# Mutating a minibinder against an AraC-like protein

The target was an AraC-like DNA-binding protein from Flavobacteriales.

Target sequence: MALLFTSWFVLKALKYPEFFRGVDPQLQLINDFKNKTEPKTRSEGKQNIDNSNVNLQIELLNTYMTEKKPYLDPALTMQSLATQMNMPTRELSILINSNMKQHFFDFVNTYRIENAMELLKKHSKKDSTVLEILYQVGFNSKSSFNTAFKKHTALTPTEYRNTFYKTD

Starting minibinder sequence: NNADAIEKIAQIRELKILVRRVVKRFKKKGGKDKEGQRVILLAIEAKFKIRRTPDIQKARRAFRRAKRKAEEWLRNN

A model of the two together, with the target as the first chain:
């Protein structure tokens, strides 16, 4: 079980090798932008620029989550995500917690649940079990997956899949 | 923007309530109504979009569309 689980993560990393190469230009833009926002003058004009910079940072974060799918790693943390994006952990924490008003694991889990919804729609019960899907999208227990899935969809994973495959 | 974030939290909360109402009635009707299915999916997708977008106008459009569809379905079912 543990060896197969570990091998599954290695296979995912091999399947998406460009994740690590394609983020450097976007991360450099975020770092450059952050460094230039340190001056303590002209709050009104600065606030309009700072809001646009925050919005750009949010869009870059959402794009990274969608394209590179770091949430597939069940061990993802604020620190490891910040490292992947080549930014200070504190700055990413401010972006997610303060600017987006989200807890880190809720933020990450919305992507995991959305990906699980895609897989449940695409694959019938005969193709993939709910257990296989929850591990594939970055959960490591049925309990945490079922709780998060119902929290975000109001359905159990089985109820959601049945919507598409009409079980008797 | 703090005001935008507060509005989005309220939008997500209201859609959560609507989704629960639609799901409850969808199940009561046997879970076979394709329009109810589409309404449920639209509302769930709208909640994800509202959480993620920094653009309040995109959030408002997603919220209004999902809310309208859910309320129309509830009126007719």
């Amino acid at each position: 079980m543990a060896l197969l689980f570990t091998s599954w993560f290695v296979l995912k990393a091999l399947k998406y090798p460009e994740f690590f190469r394609g983020v450097d230009p976007q991360l450099q833009l975020i770092n450059d932008f952050k460094n230039k926002t340190e001056p303590k003058t002209r709050s009104e004009g600065k606030q309009n620029i700072d809001n646009s910079n925050v919005n750009l940072q949010i869009e870059l974060l959402n794009t990274y989550m969608t394209e590179k799918k770091p949430y597939l790693d069940p061990a993802l943390t604020m620190q490891s995500l910040a490292t992947q994006m080549n930014m200070p952990t504190r700055e990413l924490s401010i972006l997610i917690n303060s600017n987006m008003k989200q807890h880190f694991f809720d933020f990450v889990n919305t992507y995991r649940i959305e990906n699980a919804m895609e897989l449940l729609k695409k694959h019938s019960k005969k193709d993939s079990t709910v257990l296989e899907i929850l591990y594939q999208v970055g959960f490591n227990s049925k309990s945490s997956f079922n709780t998060a899935f119902k929290k975000h969809t109001a359905l159990t994973p089985t109820e959601y899949r049945n919507t598409f495959y009409k079980t008797d | 923007n703090n005001a935008d974030a507060i509005e989005k939290i309220a939008q997500i909360r209201e859609l959560k309530i609507l989704v629960r109402r639609v799901v409850k009635r969808f199940k009561k009707k046997g879970g076979k109504d394709k329009e109810g299915q589409r309404v449920i999916l639209l509302a769930i997708e709208a909640k994800f979009k509202i959480r993620r977008t920094p653009d309040i106008q995109k959030a408002r459009r997603a919220f209004r569309r999902a809310k309208r569809k859910a309320e129309e379905w509830l009126r007719n079912n």

All structures and binding effects described here were predicted by computation, not measured.

## Step 1: V19A and L41P

Binder V19, in helix 1, grazed target T153 and A154, while L41, in helix 2, rested against target Y160 and F164. Predicted affinity for the double mutant went down, so the starting design remained the baseline.

A19 made no lasting contact. P41 still reached both aromatic rings, but hydrogen bonds elsewhere, to target K101 and Q102, were lost. Proline may have strained the helix, although neither mutation was tested alone.

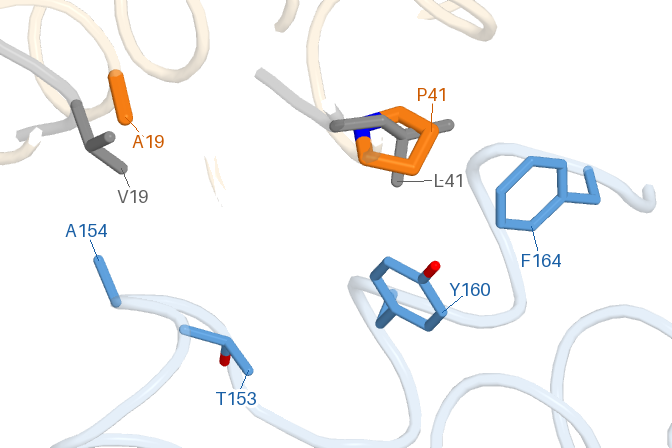
L41P and V19A near target T153, A154, Y160 and F164, with old side chains in gray, new ones in orange and target residues in blue. Dashes in these pictures mark polar contacts in a single prediction; only those that persist from model to model count as bonds in the text.

## Step 2: L41M and R51K

In helix 2, L41 lay against target Y160 and F164, while R51 touched target T110 and hydrogen-bonded to Q102 through both backbone and side chain. By the model's reckoning, the variant was a weaker binder than the baseline, and it was dropped.

M41 only brushed target K121 and Y160, and K51 kept just the backbone bond. Thinner contact at either site could have been responsible.

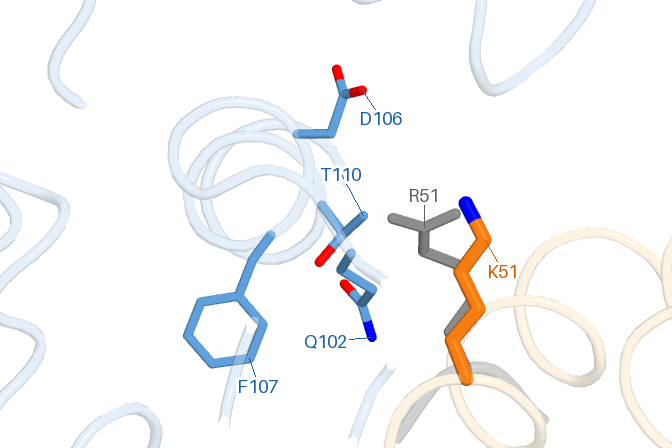
R51K beside target Q102, D106, F107 and T110.

## Step 3: K27Q

K27, in binder helix 1, formed a salt bridge with target E159. Under K27Q, computed affinity went up, and this variant became the baseline.

Q27 only skimmed target L155 and E159, so the contacts did not explain the gain. A salt bridge in a model need not be an asset.

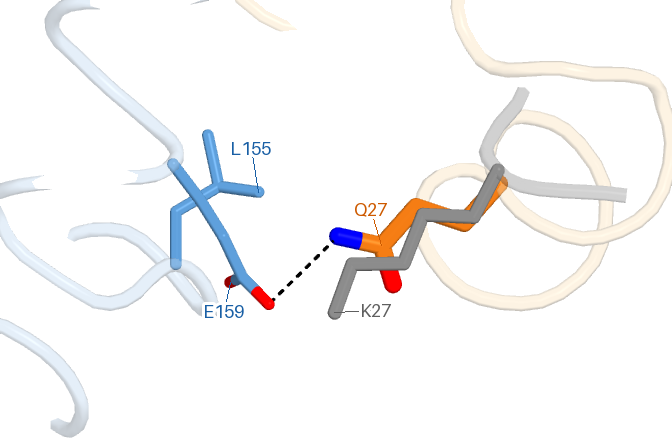
K27Q beside target L155 and E159.

## Step 4: P54G

P54, in a binder loop, nestled against target N55, I58 and E59. The P54G variant's modelled grip was looser than before, so proline stayed.

G54 made only faint contact with target N55 and I58. Removing the ring probably cost both packing surface and loop rigidity.

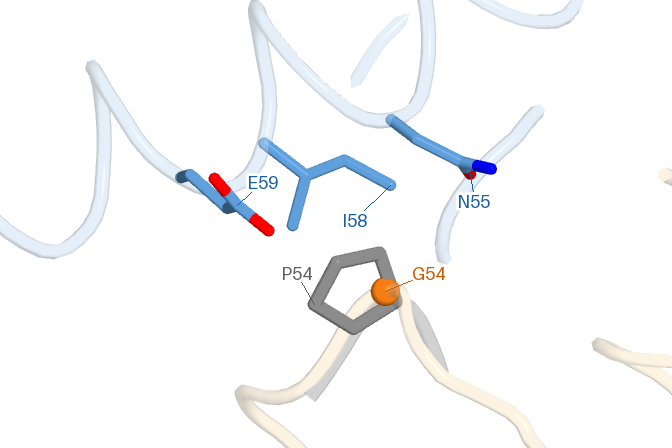
P54G beside target N55, I58 and E59.

## Step 5: I9A and F48I

I9, in helix 1, leaned on target K101, and F48, in helix 2, sat among target T110, E114, M117 and H152. The variant was predicted to lose a great deal of affinity and was discarded.

No reliable bound arrangement emerged, so new contacts could not be assigned. Branched isoleucine may have been a poor substitute for the broad ring, but I9A could also have contributed.

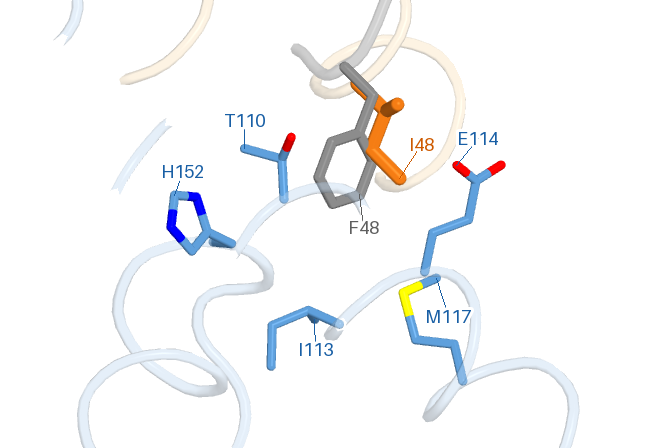
F48I with target T110, I113, E114, M117 and H152.

## Step 6: A5H and E45Y

A5, in helix 1, touched target K101, whereas E45, in helix 2, had no consistent partner. Predicted affinity rose, and both mutations entered the baseline.

H5 still met target K101, and Y45 lay across target E114 and M117. Binder Q37 and L41 gained packing with target F164 and Y160, respectively, while binder K47 lost its bond to the backbone of target H152. Added surface and less negative charge near E114 plausibly helped, though neither mutation was isolated.

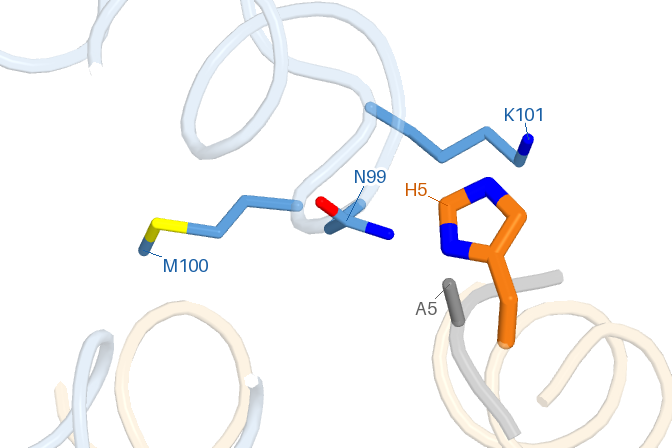
A5H beside target N99, M100 and K101.

## Step 7: Y45D

The newly installed Y45, resting on target E114 and M117, was changed to aspartate. The model rated this variant a weaker binder than the baseline, and it was set aside.

D45 placed a negative charge close to target E114. Repulsion and lost packing probably outweighed gains elsewhere, including the restored bond from binder K47 to target H152.

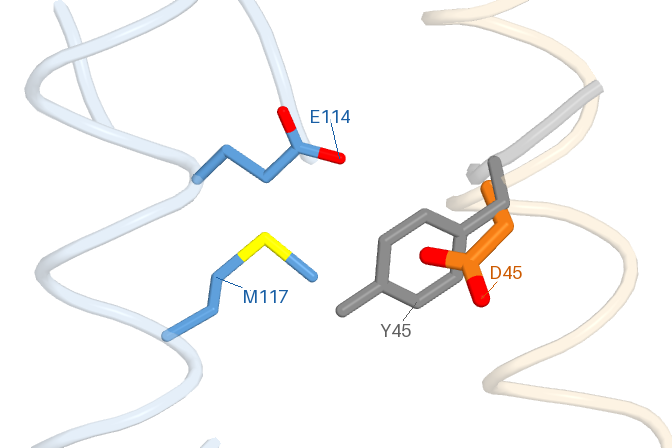
Y45D beside target E114 and M117.

## Step 8: Y45K and R51Q

Y45 contacted target E114 and M117, while R51 by now held target Q102 only through its own backbone. Under the paired mutations, expected affinity went up, giving a new baseline.

K45 formed a salt bridge with target E114, and Q51 added packing and a side-chain hydrogen bond to target Q102. In helix 1, K16 bonded to the backbone of target K151 and joined V19 against target A154, although some helix 2 packing disappeared. Charge complementarity at position 45 fitted the earlier results, but the credit could not be divided.

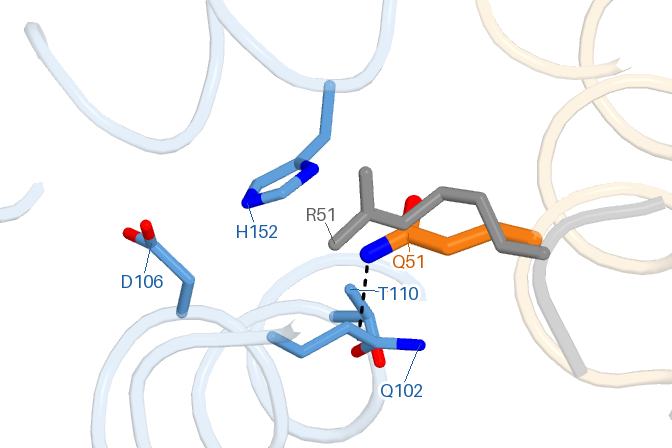
R51Q with target Q102, D106, T110 and H152.

## Step 9: L41M

L41, now touching only target F164, was changed to methionine on its own. The variant's predicted grip was no tighter or looser than before, and leucine was retained.

M41 shifted to target K121, and the bridge from binder K45 to target E114 vanished, suggesting that it was dispensable. This result also pointed toward R51K as the cost in step 2, though the background differed.

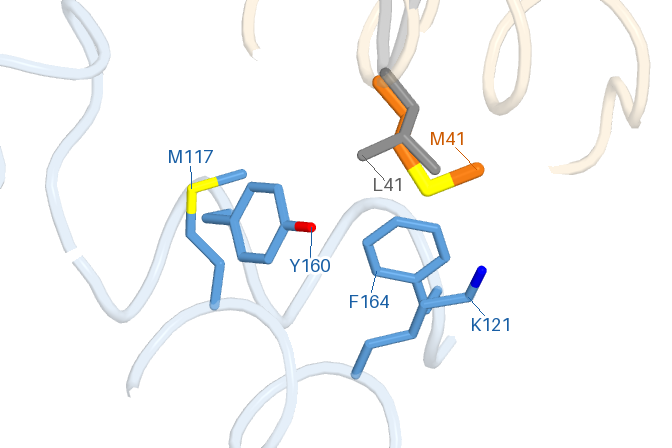
L41M with target M117, K121, Y160 and F164.

## Step 10: Q51T

Q51 lay against target Q102 and bonded to it through backbone and side chain. The Q51T variant was expected to keep about the affinity of the baseline, which stayed unchanged.

T51 preserved only the backbone bond, so glutamine's additional contacts apparently contributed little.

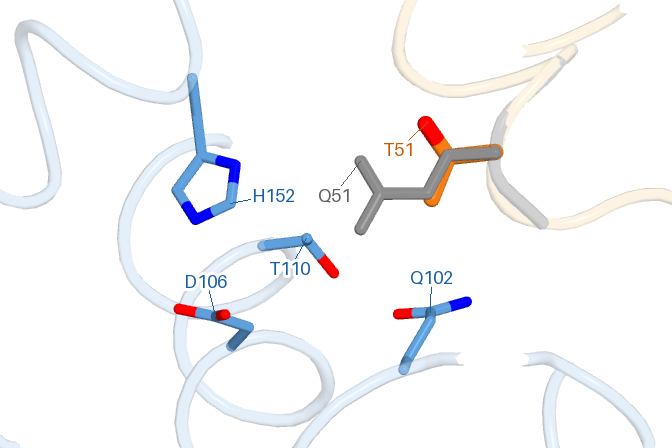
Q51T with target Q102, D106, T110 and H152.

## Step 11: N2H and K47R

N2, at the start of helix 1, scarcely reached target K101, while K47, in helix 2, touched and hydrogen-bonded to target H152. Predicted affinity stayed about the same, and neither mutation was kept.

H2 had no stable partner. R47 reproduced lysine's contacts and added a bond to the backbone of target H152. The long, positive side chains seemed interchangeable here.

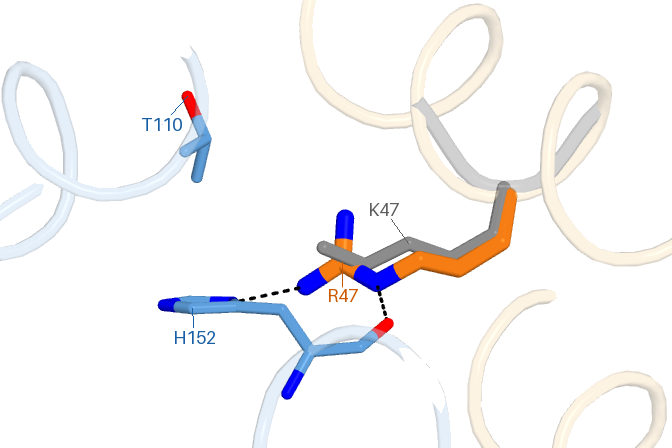
K47R beside target T110 and H152.

## Step 12: I44R

I44, in helix 2, was tucked against target M117, T153 and Y160. By the model's reckoning, the I44R variant was a far weaker binder than the baseline, and it was rejected.

The complex could not be modelled with confidence. Arginine presumably forced a long, charged group into a largely nonpolar patch.

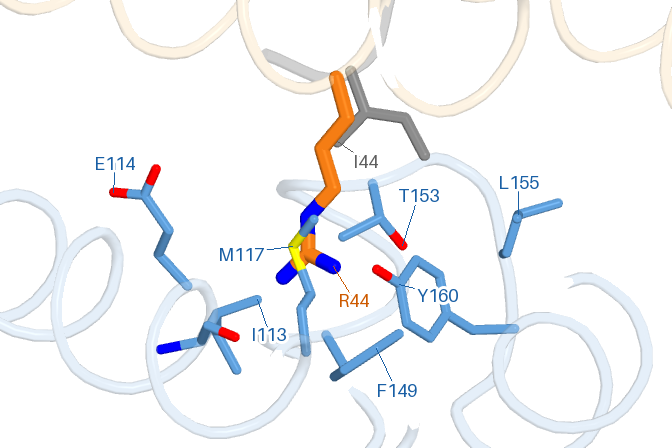
I44R, laid onto the earlier design's pose, with target residues including I113, M117, F149, T153 and Y160.

## Step 13: K47S and F48K

Both helix 2 residues contacted target H152, and F48 also covered target T110, E114 and M117. Under these mutations, computed affinity fell sharply, and the baseline stood.

S47 made no persistent contact, K48 touched only target E114, and binder K45 lost its salt bridge. As in step 5, loss of the aromatic ring was a likely but unisolated cause. A positive charge near E114 did not appear to compensate.

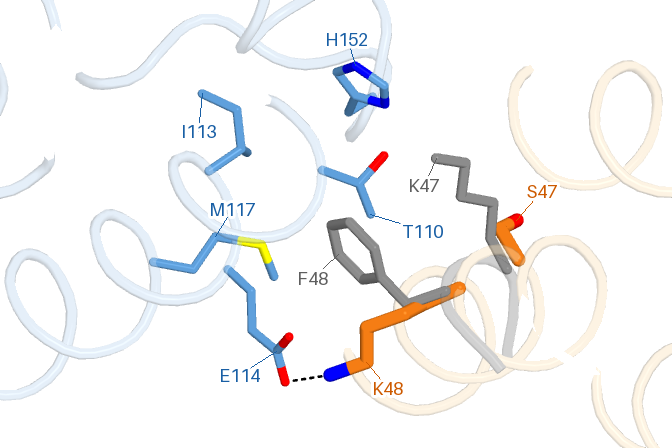
F48K and K47S with target T110, I113, E114, M117 and H152.

## Step 14: F26P

F26, in helix 1, rested on target T163. The F26P variant's modelled grip was about as tight as before, and the mutation was not adopted.

P26 lost that contact, but binder K32, Q37 and I40 settled against T163, perhaps compensating. Proline may also have been tolerated because it sat toward the end of the helix.

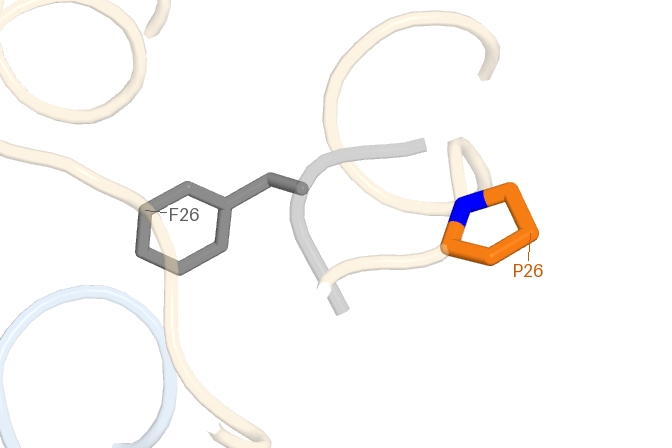
F26P, with the old binder laid onto the new pose and no target residue near enough to draw.

## Step 15: V23I and F48L

V23, in helix 1, touched target L155, while F48 spanned target T110, E114, M117 and H152. The variant was predicted to lose much of its affinity and was not carried forward.

I23 still met target L155, but L48 no longer reached target M117 or H152, and binder K16 and V19 lost contacts around target A154. Leucine was probably too small to replace the ring, although the bulkier I23 might also have displaced helix 1.

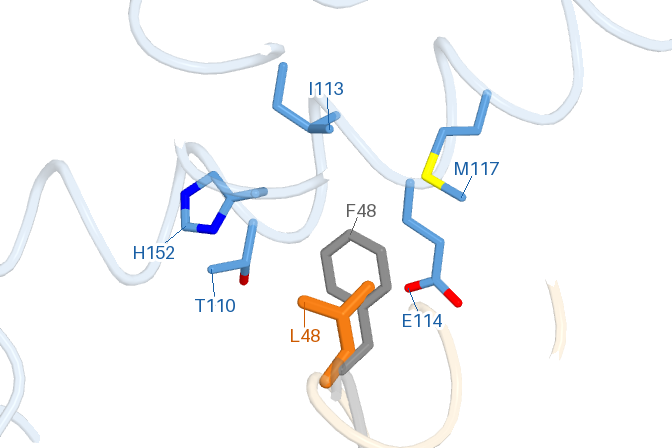
F48L with target T110, I113, E114, M117 and H152.

## What this target wanted from a binder

The best design came from step 8 and carried A5H, K27Q, E45K and R51Q. It was predicted to bind far better than the starting design, with a confidently modelled interface.

Final sequence: NNADHIEKIAQIRELKILVRRVVKRFQKKGGKDKEGQRVILLAIKAKFKIQRTPDIQKARRAFRRAKRKAEEWLRNN

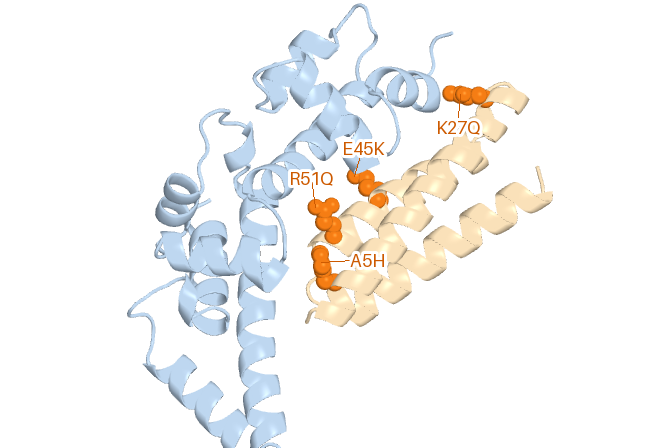
The final complex, with the target in pale blue, the binder in pale orange and side chains that differ from the start as orange spheres.

The predictions favored a nonpolar center on binder helix 2: isoleucine at 44 against target M117, T153 and Y160, and phenylalanine at 48 among target T110, E114, M117 and H152. Every variant lacking F48 fared far worse, though each carried another mutation. Proline at 54 was preferred to glycine against target N55, I58 and E59.

Around that center, they favored lysine or tyrosine at binder position 45, facing target E114, glutamine over lysine at 27, and glutamine or threonine at 51, beside target Q102. Binder R52 bonded to target N62, T110 and E114 but was never varied. Binder positions 2, 26, 41 and 47 each tolerated a substitution.

The predictions argued against arginine at 44, a nonaromatic residue at 48, an acid at 45 and, less certainly, proline within helix 2.